# Mutations in an antibody Fv modelled against a LysR family regulator

The target is a LysR family transcriptional regulator from *Comamonas thiooxydans*, possibly a single domain of it. The site is largely helical and mixes hydrophobic side chains with glutamines and charged residues.

Target sequence: MSKIDRVLRSNLKLRHLQLLVALDQFRHLGRAAEFLAVTQPAVSKTLAEVERMLGMVLFERSTRGTEPTAAGVSMVRFARSVLAGFERTRDEMAAEASGARGRTTKKQVRMQKSP

Starting Fv: VH: QVQLQQSDAELVKPGASVKISCKASGYTFTDHYMHWVKQKPEQGLEWIGYIYPKNDDTKYNEKFKGKATLTADKSSSTAYMQLNSLTSEDSAVYFCKMRSFAYWGQGTTLTVSS VL: DIVMTQSQKFMSTSLGNRVSVTCKASQNIGLAYAWFQQKPGQSPKTLIYSLLIHLSGVPDRFTGSGSGTDFTLTINNVQSEDLAEYFCQQANSRPTTFGGGTKLEIK

Structure prediction before any mutation:
């Protein structure tokens, strides 16, 4: 099992994916930290953790801020897809629960409460 | 627990200046951006700017440059916003907020009246 | 500046319903959105940051979705305490800007 395959299957956390997407969105550690509602040191530490696990540099400093490497672009694409899938599934399940509740609370349930 | 306590309501005359305070507790004041927001009835919310207390880095909405000045006192964990050359258009509720913990101050009502 | 538009200024619903408050950005803001609740006489309360960031003290029945220009706050199983005004915000570009608000009334 490759190092990358192992990291993707077991070590990567939701907060790692959130961080990668925020860094790509803002290209600046401080702005990403502000948006994620965490400190800038926490962003730096989490990024270093992900890069250490993969053995790859994902973001580099430049005169224009923080830029993704080729590996960074790939990881960001993956992270966006996972987060979008999570949101869709959550929303579908919430809508189904509301629909099931609506069907459950129709006329039959109310009529059964009569003395 | 995080708390942002703002100074009391102000009633002032046109042309005056006012300094609104926002005292922070329950977190490390220097590690988080402090934002200021203006709210007028029927006109909604407007971002004024922020200050990063660790190094006093500030950014302003262009609309408020020259109107607002943001400062911070690290020893008292208090952020300040000074509003200059007040007019009736400055009558509003002003909030401090911090994004890292998603907390808003209780608001400070400013009334500019002759 | 990026204009955030909430086309529905006023909405009315019943207890237990699911409602959606929409917001449109004048240009692509990616995932950099947030939603706030403001009850009469109170300061705003942050409900949703994007990226599935959970905020302490916010009921699970509030969810946010969207990317690019179209964003939705969804309130499942509406409760009486949800009587409030709801605002979207973009955090992509300075100055950060807010939608005009949507007032939710509960019958």
């Amino acid at each position: 099992m490759s190092k990358i395959d192992r990291v993707l299957r077991s070590n990567l956390k939701l907060r790692h994916l959130q961080l990668l997407v925020a860094l790509d969105q803002f290209r600046h550690l401080g702005r990403a930290a502000e948006f994620l509602a965490v400190t800038q040191p926490a962003v730096s530490k989490t990024l270093a953790e992900v890069e250490r696990m993969l053995g790859m540099v994902l973001f580099e400093r430049s005169t224009r801020g923080t830029e993704p490497t080729a590996a960074g672009v790939s990881m960001v694409r993956f992270a966006r897809s996972v987060l979008a899938g999570f949101e869709r599934t959550r929303d579908e399940m919430a809508a189904e629960a509301s629909g099931a509740r609506g069907r459950t609370t129709k006329k039959q349930v109310r009529m059964q409460k009569s003395p | 627990q995080v708390q942002l306590q703002q100074s009391d309501a102000e009633l002032v005359k046109p042309g005056a200046s006012v300094k609104i305070s926002c005292k922070a507790s329950g977190y490390t004041f220097t590690d988080h951006y402090m934002h200021w927001v203006k709210q007028k009835p029927e006109q909604g919310l407007e971002w004024i700017g922020y200050i990063y207390p660790k190094n006093d880095d500030t950014k302003y909405n262009e609309k408020f440059k020259g109107k607002a000045t943001l400062t911070a006192d690290k020893s008292s964990s208090t952020a300040y916003m000074q509003l200059n050359s007040l007019t009736s258009e400055d009558s509003a509720v002003y909030f401090c907020k911090m994004r890292s913990f998603a907390y808003w101050g209780q608001g400070t009502t400013l009334t500019v009246s002759s | 500046d990026i204009v955030m538009t909430q086309s529905q200024k006023f909405m009315s619903t019943s207890l237990g319903n699911r409602v959606s408050v929409t917001c449109k950005a004048s240009q692509n803001i990616g995932l950099a959105y947030a939603w706030f609740q403001q009850k009469p006489g109170q300061s705003p309360k942050t409900l949703i940051y994007s990226l599935l960031i959970h905020l302490s003290g916010v009921p699970d029945r509030f969810t946010g979705s969207g990317s690019g220009t179209d964003f939705t706050l969804t309130i499942n199983n509406v409760q009486s305490e949800d009587l409030a005004e709801y605002f979207c915000q973009q955090a992509n570009s300075r100055p950060t800007t807010f939608g005009g608000g949507t007032k939710l009334e509960i019958k």

All structures and effects on binding are computed, not measured. Binder residues are marked HC (heavy chain) or LC (light chain), and unmarked residues belong to the target. Numbering runs sequentially along each chain. Each trial is compared with the template, the best design up to that point.

## HC p.Ser100Val and LC p.Leu51Ser

Predicted affinity following HC p.Ser100Val and LC p.Leu51Ser decreases relative to the starting Fv. Originally, HC Ser100 in CDR-H3 rests against Ala37, while LC Leu51 in CDR-L2 contacts Val21 and Phe35 and hydrogen-bonds through its backbone to Gln18. The variant cannot be placed reliably. Lost hydrophobic contact may contribute, but neither mutation is isolated.

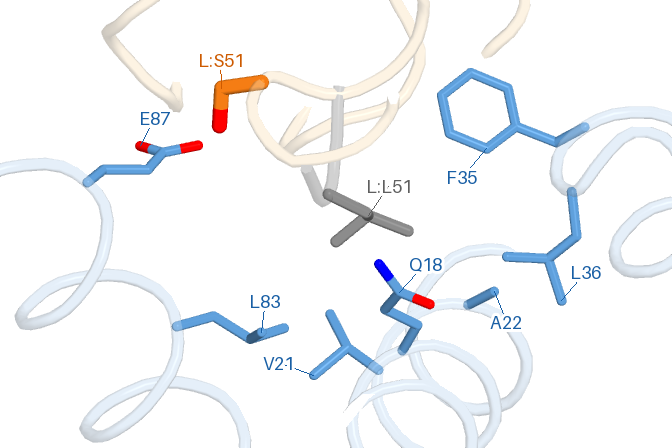
LC p.Leu51Ser overlaid on the template pose, with the old side chain gray, the new one orange, and target residues including Gln18, Val21 and Phe35 blue. Each close-up shows one of several predicted models, with close polar atoms joined by dashes; only those that persist from model to model count as bonds in the text.

## LC p.Ala32Thr

The binder carrying LC p.Ala32Thr falls far short of the template in predicted binding. LC Ala32 in CDR-L1 lies against Phe26 and Phe35, and threonine leaves no dependable binding mode. This aromatic patch may accommodate a larger, polar side chain poorly.

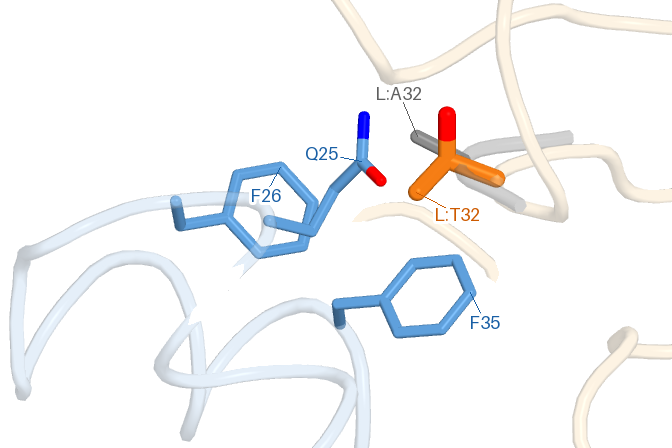
LC p.Ala32Thr beside Gln25, Phe26 and Phe35.

## LC p.Ile53Met

For LC p.Ile53Met, the prediction is essentially unchanged binding. The CDR-L2 isoleucine contacts Leu36, and the longer methionine also reaches Phe35. Framework residues LC Thr63 and LC Gly64 lose Arg90, possibly offsetting that gain. The template is kept.

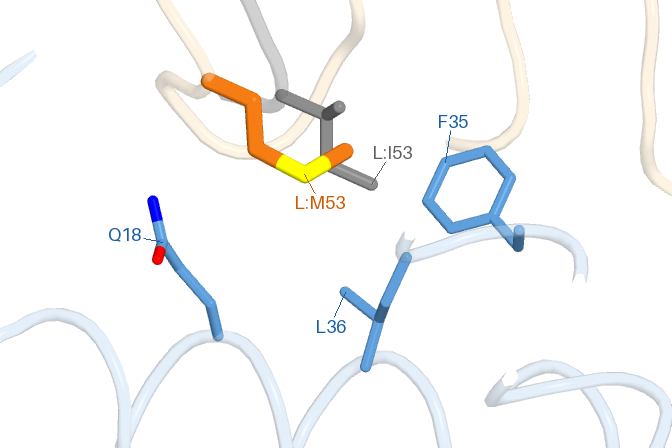
LC p.Ile53Met with Gln18, Phe35 and Leu36.

## HC p.Tyr33Val and HC p.Arg99Gly

Modelled affinity following HC p.Tyr33Val and HC p.Arg99Gly is maintained. In CDR-H1, valine settles against Glu34, which tyrosine only grazes. In CDR-H3, glycine gives up arginine's contact with Phe35. HC Phe101 gains Phe35 as LC Ala32 loses it, among other exchanges that appear to balance. Neither mutation is retained.

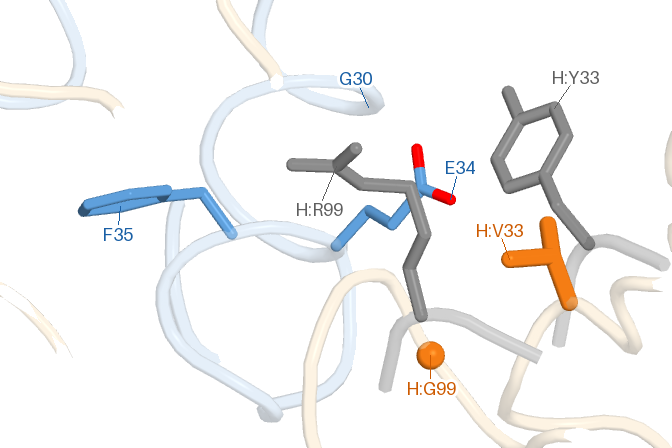
HC p.Arg99Gly and HC p.Tyr33Val near Gly30, Glu34 and Phe35.

## LC p.Tyr49Lys and LC p.Asn92Ser

With LC p.Tyr49Lys and LC p.Asn92Ser, the binder outperforms the template in predicted binding. The framework tyrosine has no stable target contact, whereas the flexible lysine donates a hydrogen bond to the Phe35 backbone. In CDR-L3, serine drops asparagine's bond to Gln25 but keeps the backbone bond to Arg31. The lysine bond plausibly helps, although its effect is not isolated. Both mutations enter the template.

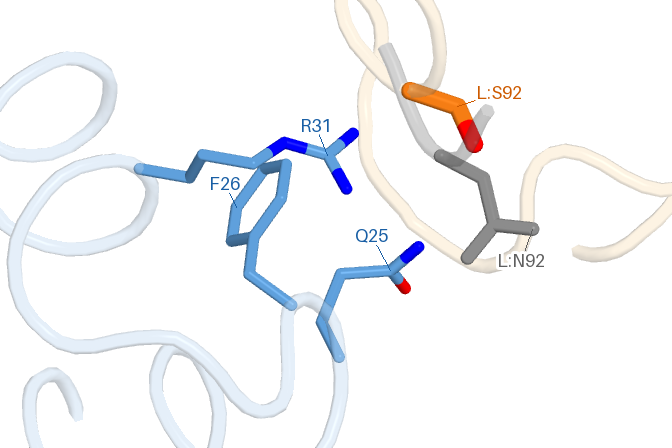
LC p.Asn92Ser with Gln25, Phe26 and Arg31.

## LC p.Ala32Val and LC p.Arg94Glu

LC p.Ala32Val with LC p.Arg94Glu is predicted to leave binding about the same. The CDR-L3 glutamate replaces a like-charge pairing with a salt bridge to Arg31. However, the pose shifts, valine lacks alanine's contacts with Gln25 and Phe26, and backbone bonds to Gln25 and Arg31 disappear. Gains and losses may cancel, and the template stands.

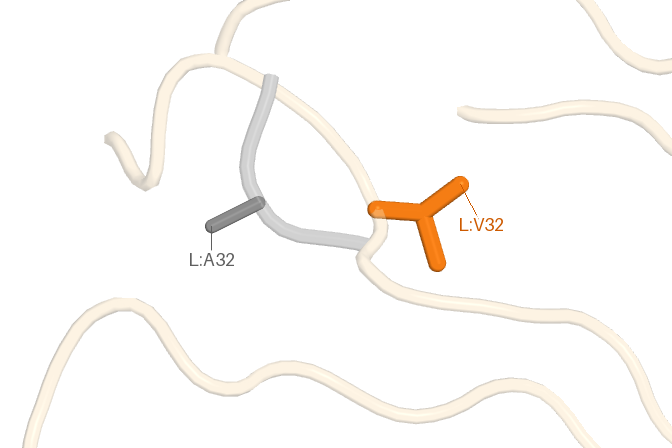
LC p.Ala32Val, with the template overlaid on the new pose.

## LC p.Gly30Thr and LC p.Ser50Ile

Computed affinity following LC p.Gly30Thr and LC p.Ser50Ile decreases sharply. LC Gly30 and LC Ser50 only brush Gln25 and Phe35, respectively, yet the variant has no reliable pose. Branched side chains might crowd or distort CDR-L1 and CDR-L2.

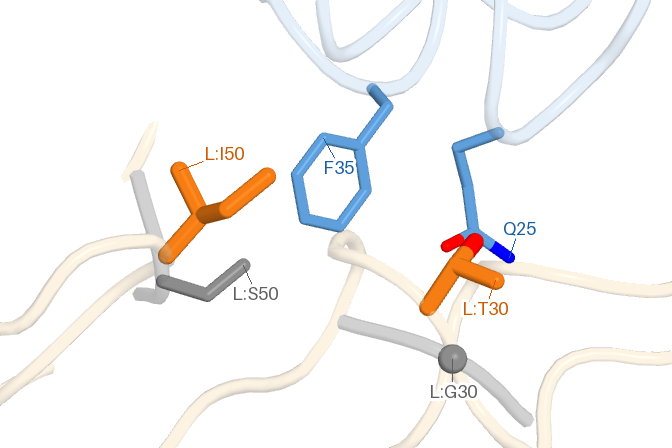
LC p.Gly30Thr and LC p.Ser50Ile overlaid on the template pose, near Gln25 and Phe35.

## LC p.Gly30Tyr and LC p.Leu51Thr

The binder bearing LC p.Gly30Tyr and LC p.Leu51Thr greatly underperforms the template in modelled binding. No convincing complex emerges. Tyrosine adds bulk near Gln25, while the shorter, polar threonine replaces a leucine that contacts Val21, Ala22 and Phe35. Either could be responsible.

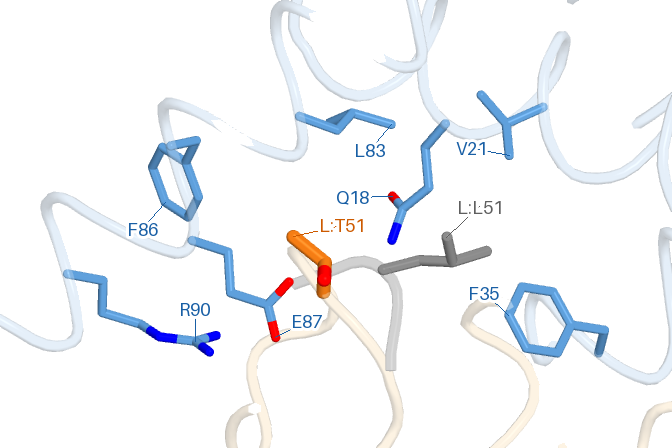
LC p.Leu51Thr among target residues including Gln18, Val21 and Phe35.

## LC p.Ser93Trp

For LC p.Ser93Trp, the prediction is no appreciable effect on binding. Both serine and tryptophan merely skim Arg31 from CDR-L3, suggesting that the large ring finds little surface to cover. Contacts gained elsewhere with Gln25, Glu34 and Ala37 bring no evident benefit, and serine stays.

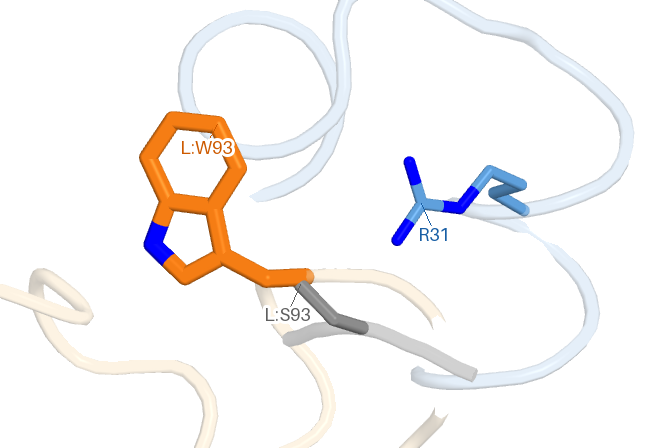
LC p.Ser93Trp beside Arg31.

## HC p.Ser100Gly

Predicted affinity following HC p.Ser100Gly increases over the template. Both residues make only marginal contact with Ala37, so the contacts do not explain the gain. Glycine may let CDR-H3 adopt a more favorable backbone conformation. It is carried forward.

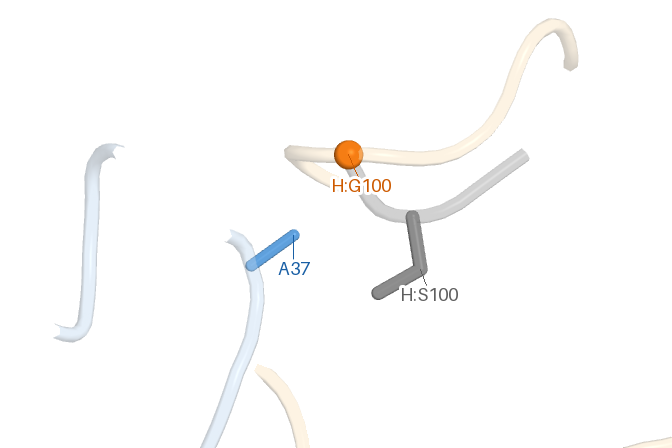
HC p.Ser100Gly beside Ala37.

## HC p.Asp57Glu and LC p.Leu31Ile

Carrying HC p.Asp57Glu and LC p.Leu31Ile, the binder surpasses the template in computed binding. Neither acidic residue in CDR-H2 engages the target consistently. LC Ile31 keeps leucine's backbone bond to Gln25 and adds packing against Val21, Gln25 and Phe35, although LC Leu51 loses Ala22. Branching nearer the backbone may fit this surface better. Both mutations are adopted.

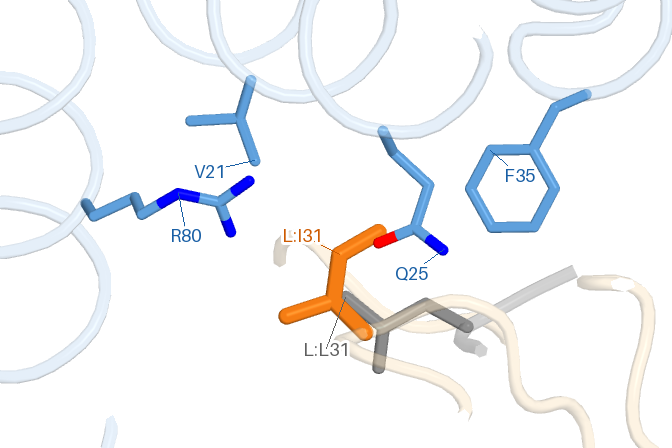
LC p.Leu31Ile with Val21, Gln25, Phe35 and Arg80.

## LC p.Ala32Pro and LC p.Tyr33Asp

LC p.Ala32Pro with LC p.Tyr33Asp is predicted to reduce binding severely. In the template, LC Ala32 sits against Gln25 and Phe26, and LC Tyr33 lightly touches Phe35 and Glu87. The variant's placement is uncertain. Proline could distort CDR-L1, and aspartate could repel Glu87.

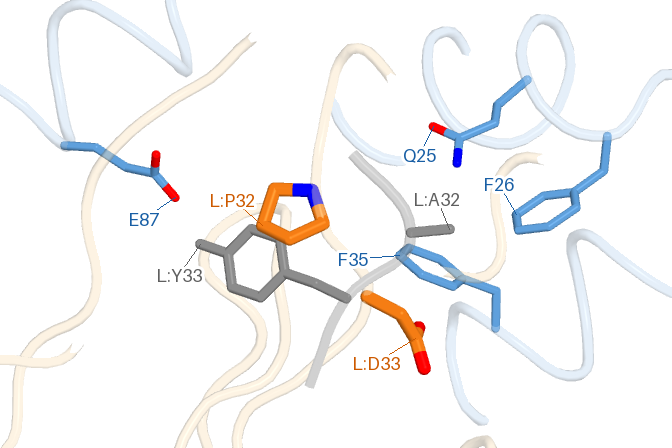
LC p.Ala32Pro and LC p.Tyr33Asp with Gln25, Phe26, Phe35 and Glu87.

## LC p.Ala32Glu and LC p.Leu52Asn

Expected affinity following LC p.Ala32Glu and LC p.Leu52Asn drops far below that of the template. No trustworthy pose results. Glutamate introduces charge where alanine meets Gln25 and Phe26, and asparagine replaces a leucine lying against Phe86 and Glu87. Both plausibly suit their aromatic neighbors poorly.

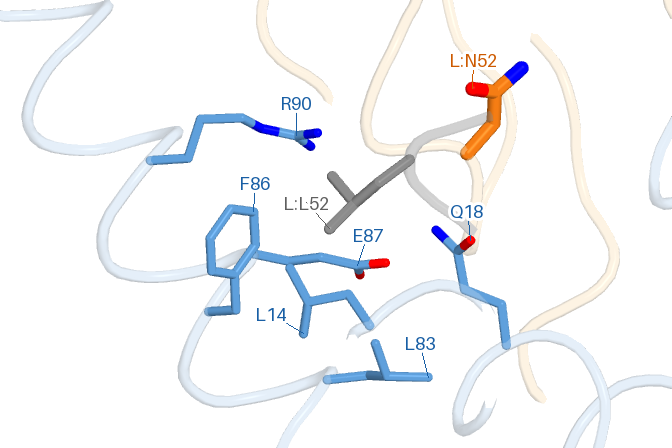
LC p.Leu52Asn among target residues including Leu83, Phe86 and Glu87.

## HC p.Gly100Leu and LC p.Ile31Val

The binder with HC p.Gly100Leu and LC p.Ile31Val underperforms the template in predicted binding. Where glycine only grazes Ala37, HC Leu100 gains packing and a backbone bond with Glu34. The smaller LC Val31 retains Gln25 but loses Val21 and Phe35, and LC Ala91 also loses Phe35. These hydrophobic losses may outweigh the gains.

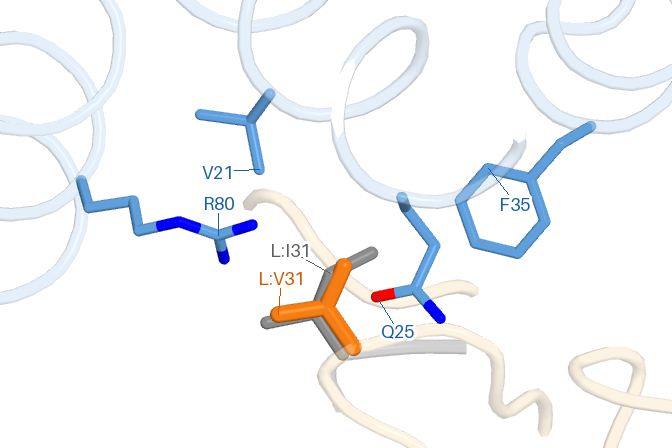
LC p.Ile31Val with Val21, Gln25, Phe35 and Arg80.

## HC p.Tyr33Phe and LC p.Ile31Leu

For HC p.Tyr33Phe with LC p.Ile31Leu, the prediction is weaker binding. Either aromatic ring lies against Glu34. The restored LC Leu31 keeps its backbone bond but loses packing against Val21, Gln25 and Phe35. This supports a preference for isoleucine's shape, although the paired mutation prevents firm attribution.

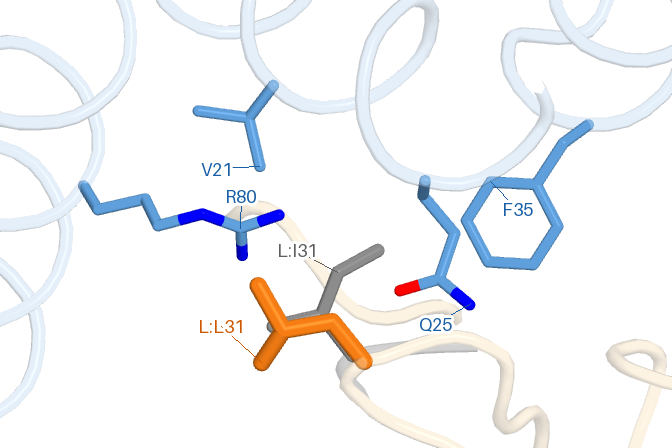
LC p.Ile31Leu with Val21, Gln25, Phe35 and Arg80.

## LC p.Tyr33Arg and LC p.Ser92Leu

Modelled affinity following LC p.Tyr33Arg and LC p.Ser92Leu decreases. Arginine, like tyrosine, scarcely reaches Phe35, while leucine keeps serine's backbone bond to Arg31 and adds contact with Gln25. The pose shifts, however, separating LC Ile29 and LC Ala32 from Gln25 and LC Ala91 from Phe35, which may account for the decline.

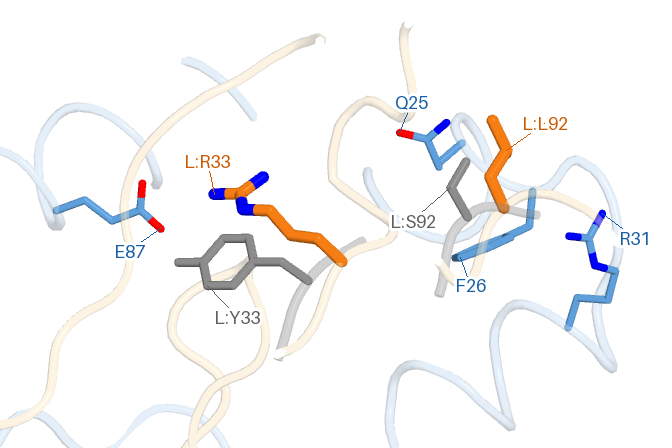
LC p.Ser92Leu and LC p.Tyr33Arg with Gln25, Phe26, Arg31 and Glu87.

## LC p.Gly30His and LC p.Leu51Asn

Bearing LC p.Gly30His and LC p.Leu51Asn, the binder trails the template by a wide margin in predicted binding. In a shifted pose, histidine contacts Gln25 more fully than glycine does. Asparagine exchanges leucine's contacts with Gln18, Val21 and Phe35 for hydrogen bonds to Glu87 and Arg90. These polar contacts appear to be a poor substitute, though losing glycine may also matter.

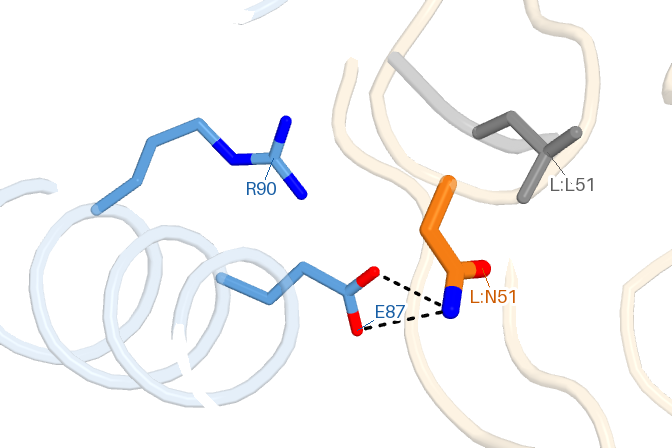
LC p.Leu51Asn near Glu87 and Arg90, with the template overlaid on the new pose.

## HC p.Arg99Leu and LC p.Ala91Leu

HC p.Arg99Leu with LC p.Ala91Leu is predicted to enhance binding. HC Leu99 still lies against Glu34 but forfeits arginine's salt bridge. LC Leu91 still contacts Phe35 but lacks alanine's backbone bond to Arg31. The contacts alone do not explain the gain, though the leucines may bury more nonpolar surface. Both are retained.

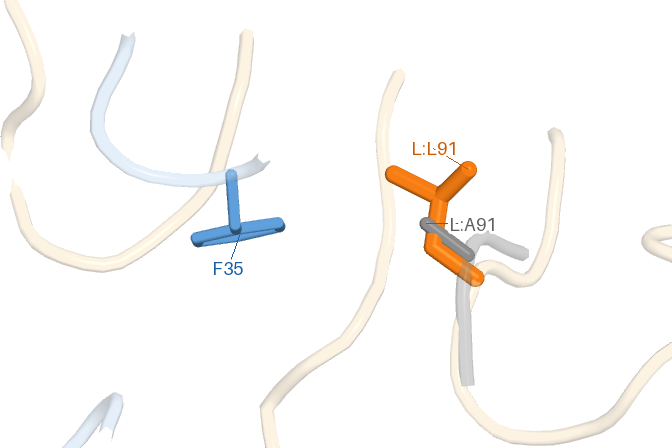
LC p.Ala91Leu beside Phe35.

## The final design and the target's preferences

The best design combines HC p.Asp57Glu, p.Arg99Leu and p.Ser100Gly with LC p.Leu31Ile, p.Tyr49Lys, p.Ala91Leu and p.Asn92Ser. Its predicted binding far exceeds that of the starting Fv, and its interface is modelled with confidence.

Final Fv: VH: QVQLQQSDAELVKPGASVKISCKASGYTFTDHYMHWVKQKPEQGLEWIGYIYPKNDETKYNEKFKGKATLTADKSSSTAYMQLNSLTSEDSAVYFCKMLGFAYWGQGTTLTVSS VL: DIVMTQSQKFMSTSLGNRVSVTCKASQNIGIAYAWFQQKPGQSPKTLIKSLLIHLSGVPDRFTGSGSGTDFTLTINNVQSEDLAEYFCQQLSSRPTTFGGGTKLEIK

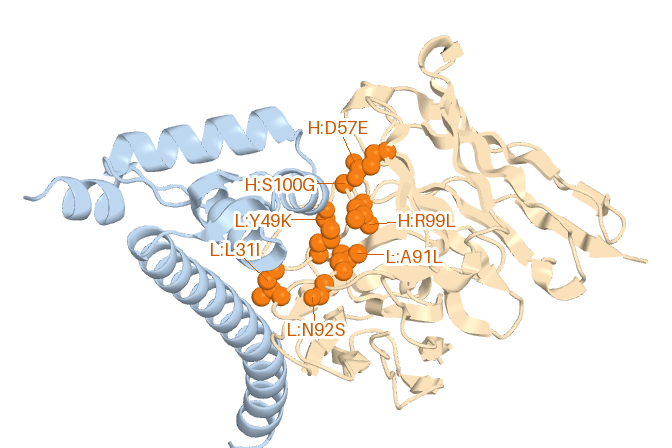
The final complex, with the target pale blue, the binder pale orange, and side chains that differ from the start as orange spheres.

The predictions favor aliphatic side chains around Phe35, supplied by LC Ile31, LC Leu51, LC Ile53 and LC Leu91, with LC Leu52 covering Phe86 and Glu87. Hydrogen bonds surround this core: the LC backbone engages Gln18, Gln25 and Arg31, and LC Lys49 reaches the Phe35 backbone. HC Tyr33, HC His35 and HC Leu99 meet Glu34. Small residues are favored at LC Gly30, LC Ala32 and HC Gly100.

The predictions disfavor polar replacements for LC Leu51 or LC Leu52, leucine or valine in place of LC Ile31, and polar residues or proline in place of LC Ala32, although most of this evidence comes from paired mutations. Salt bridges to Arg31 and Glu34 appear dispensable, whereas close hydrophobic fit around Phe35 and the backbone bonds to Gln25 appear worth preserving.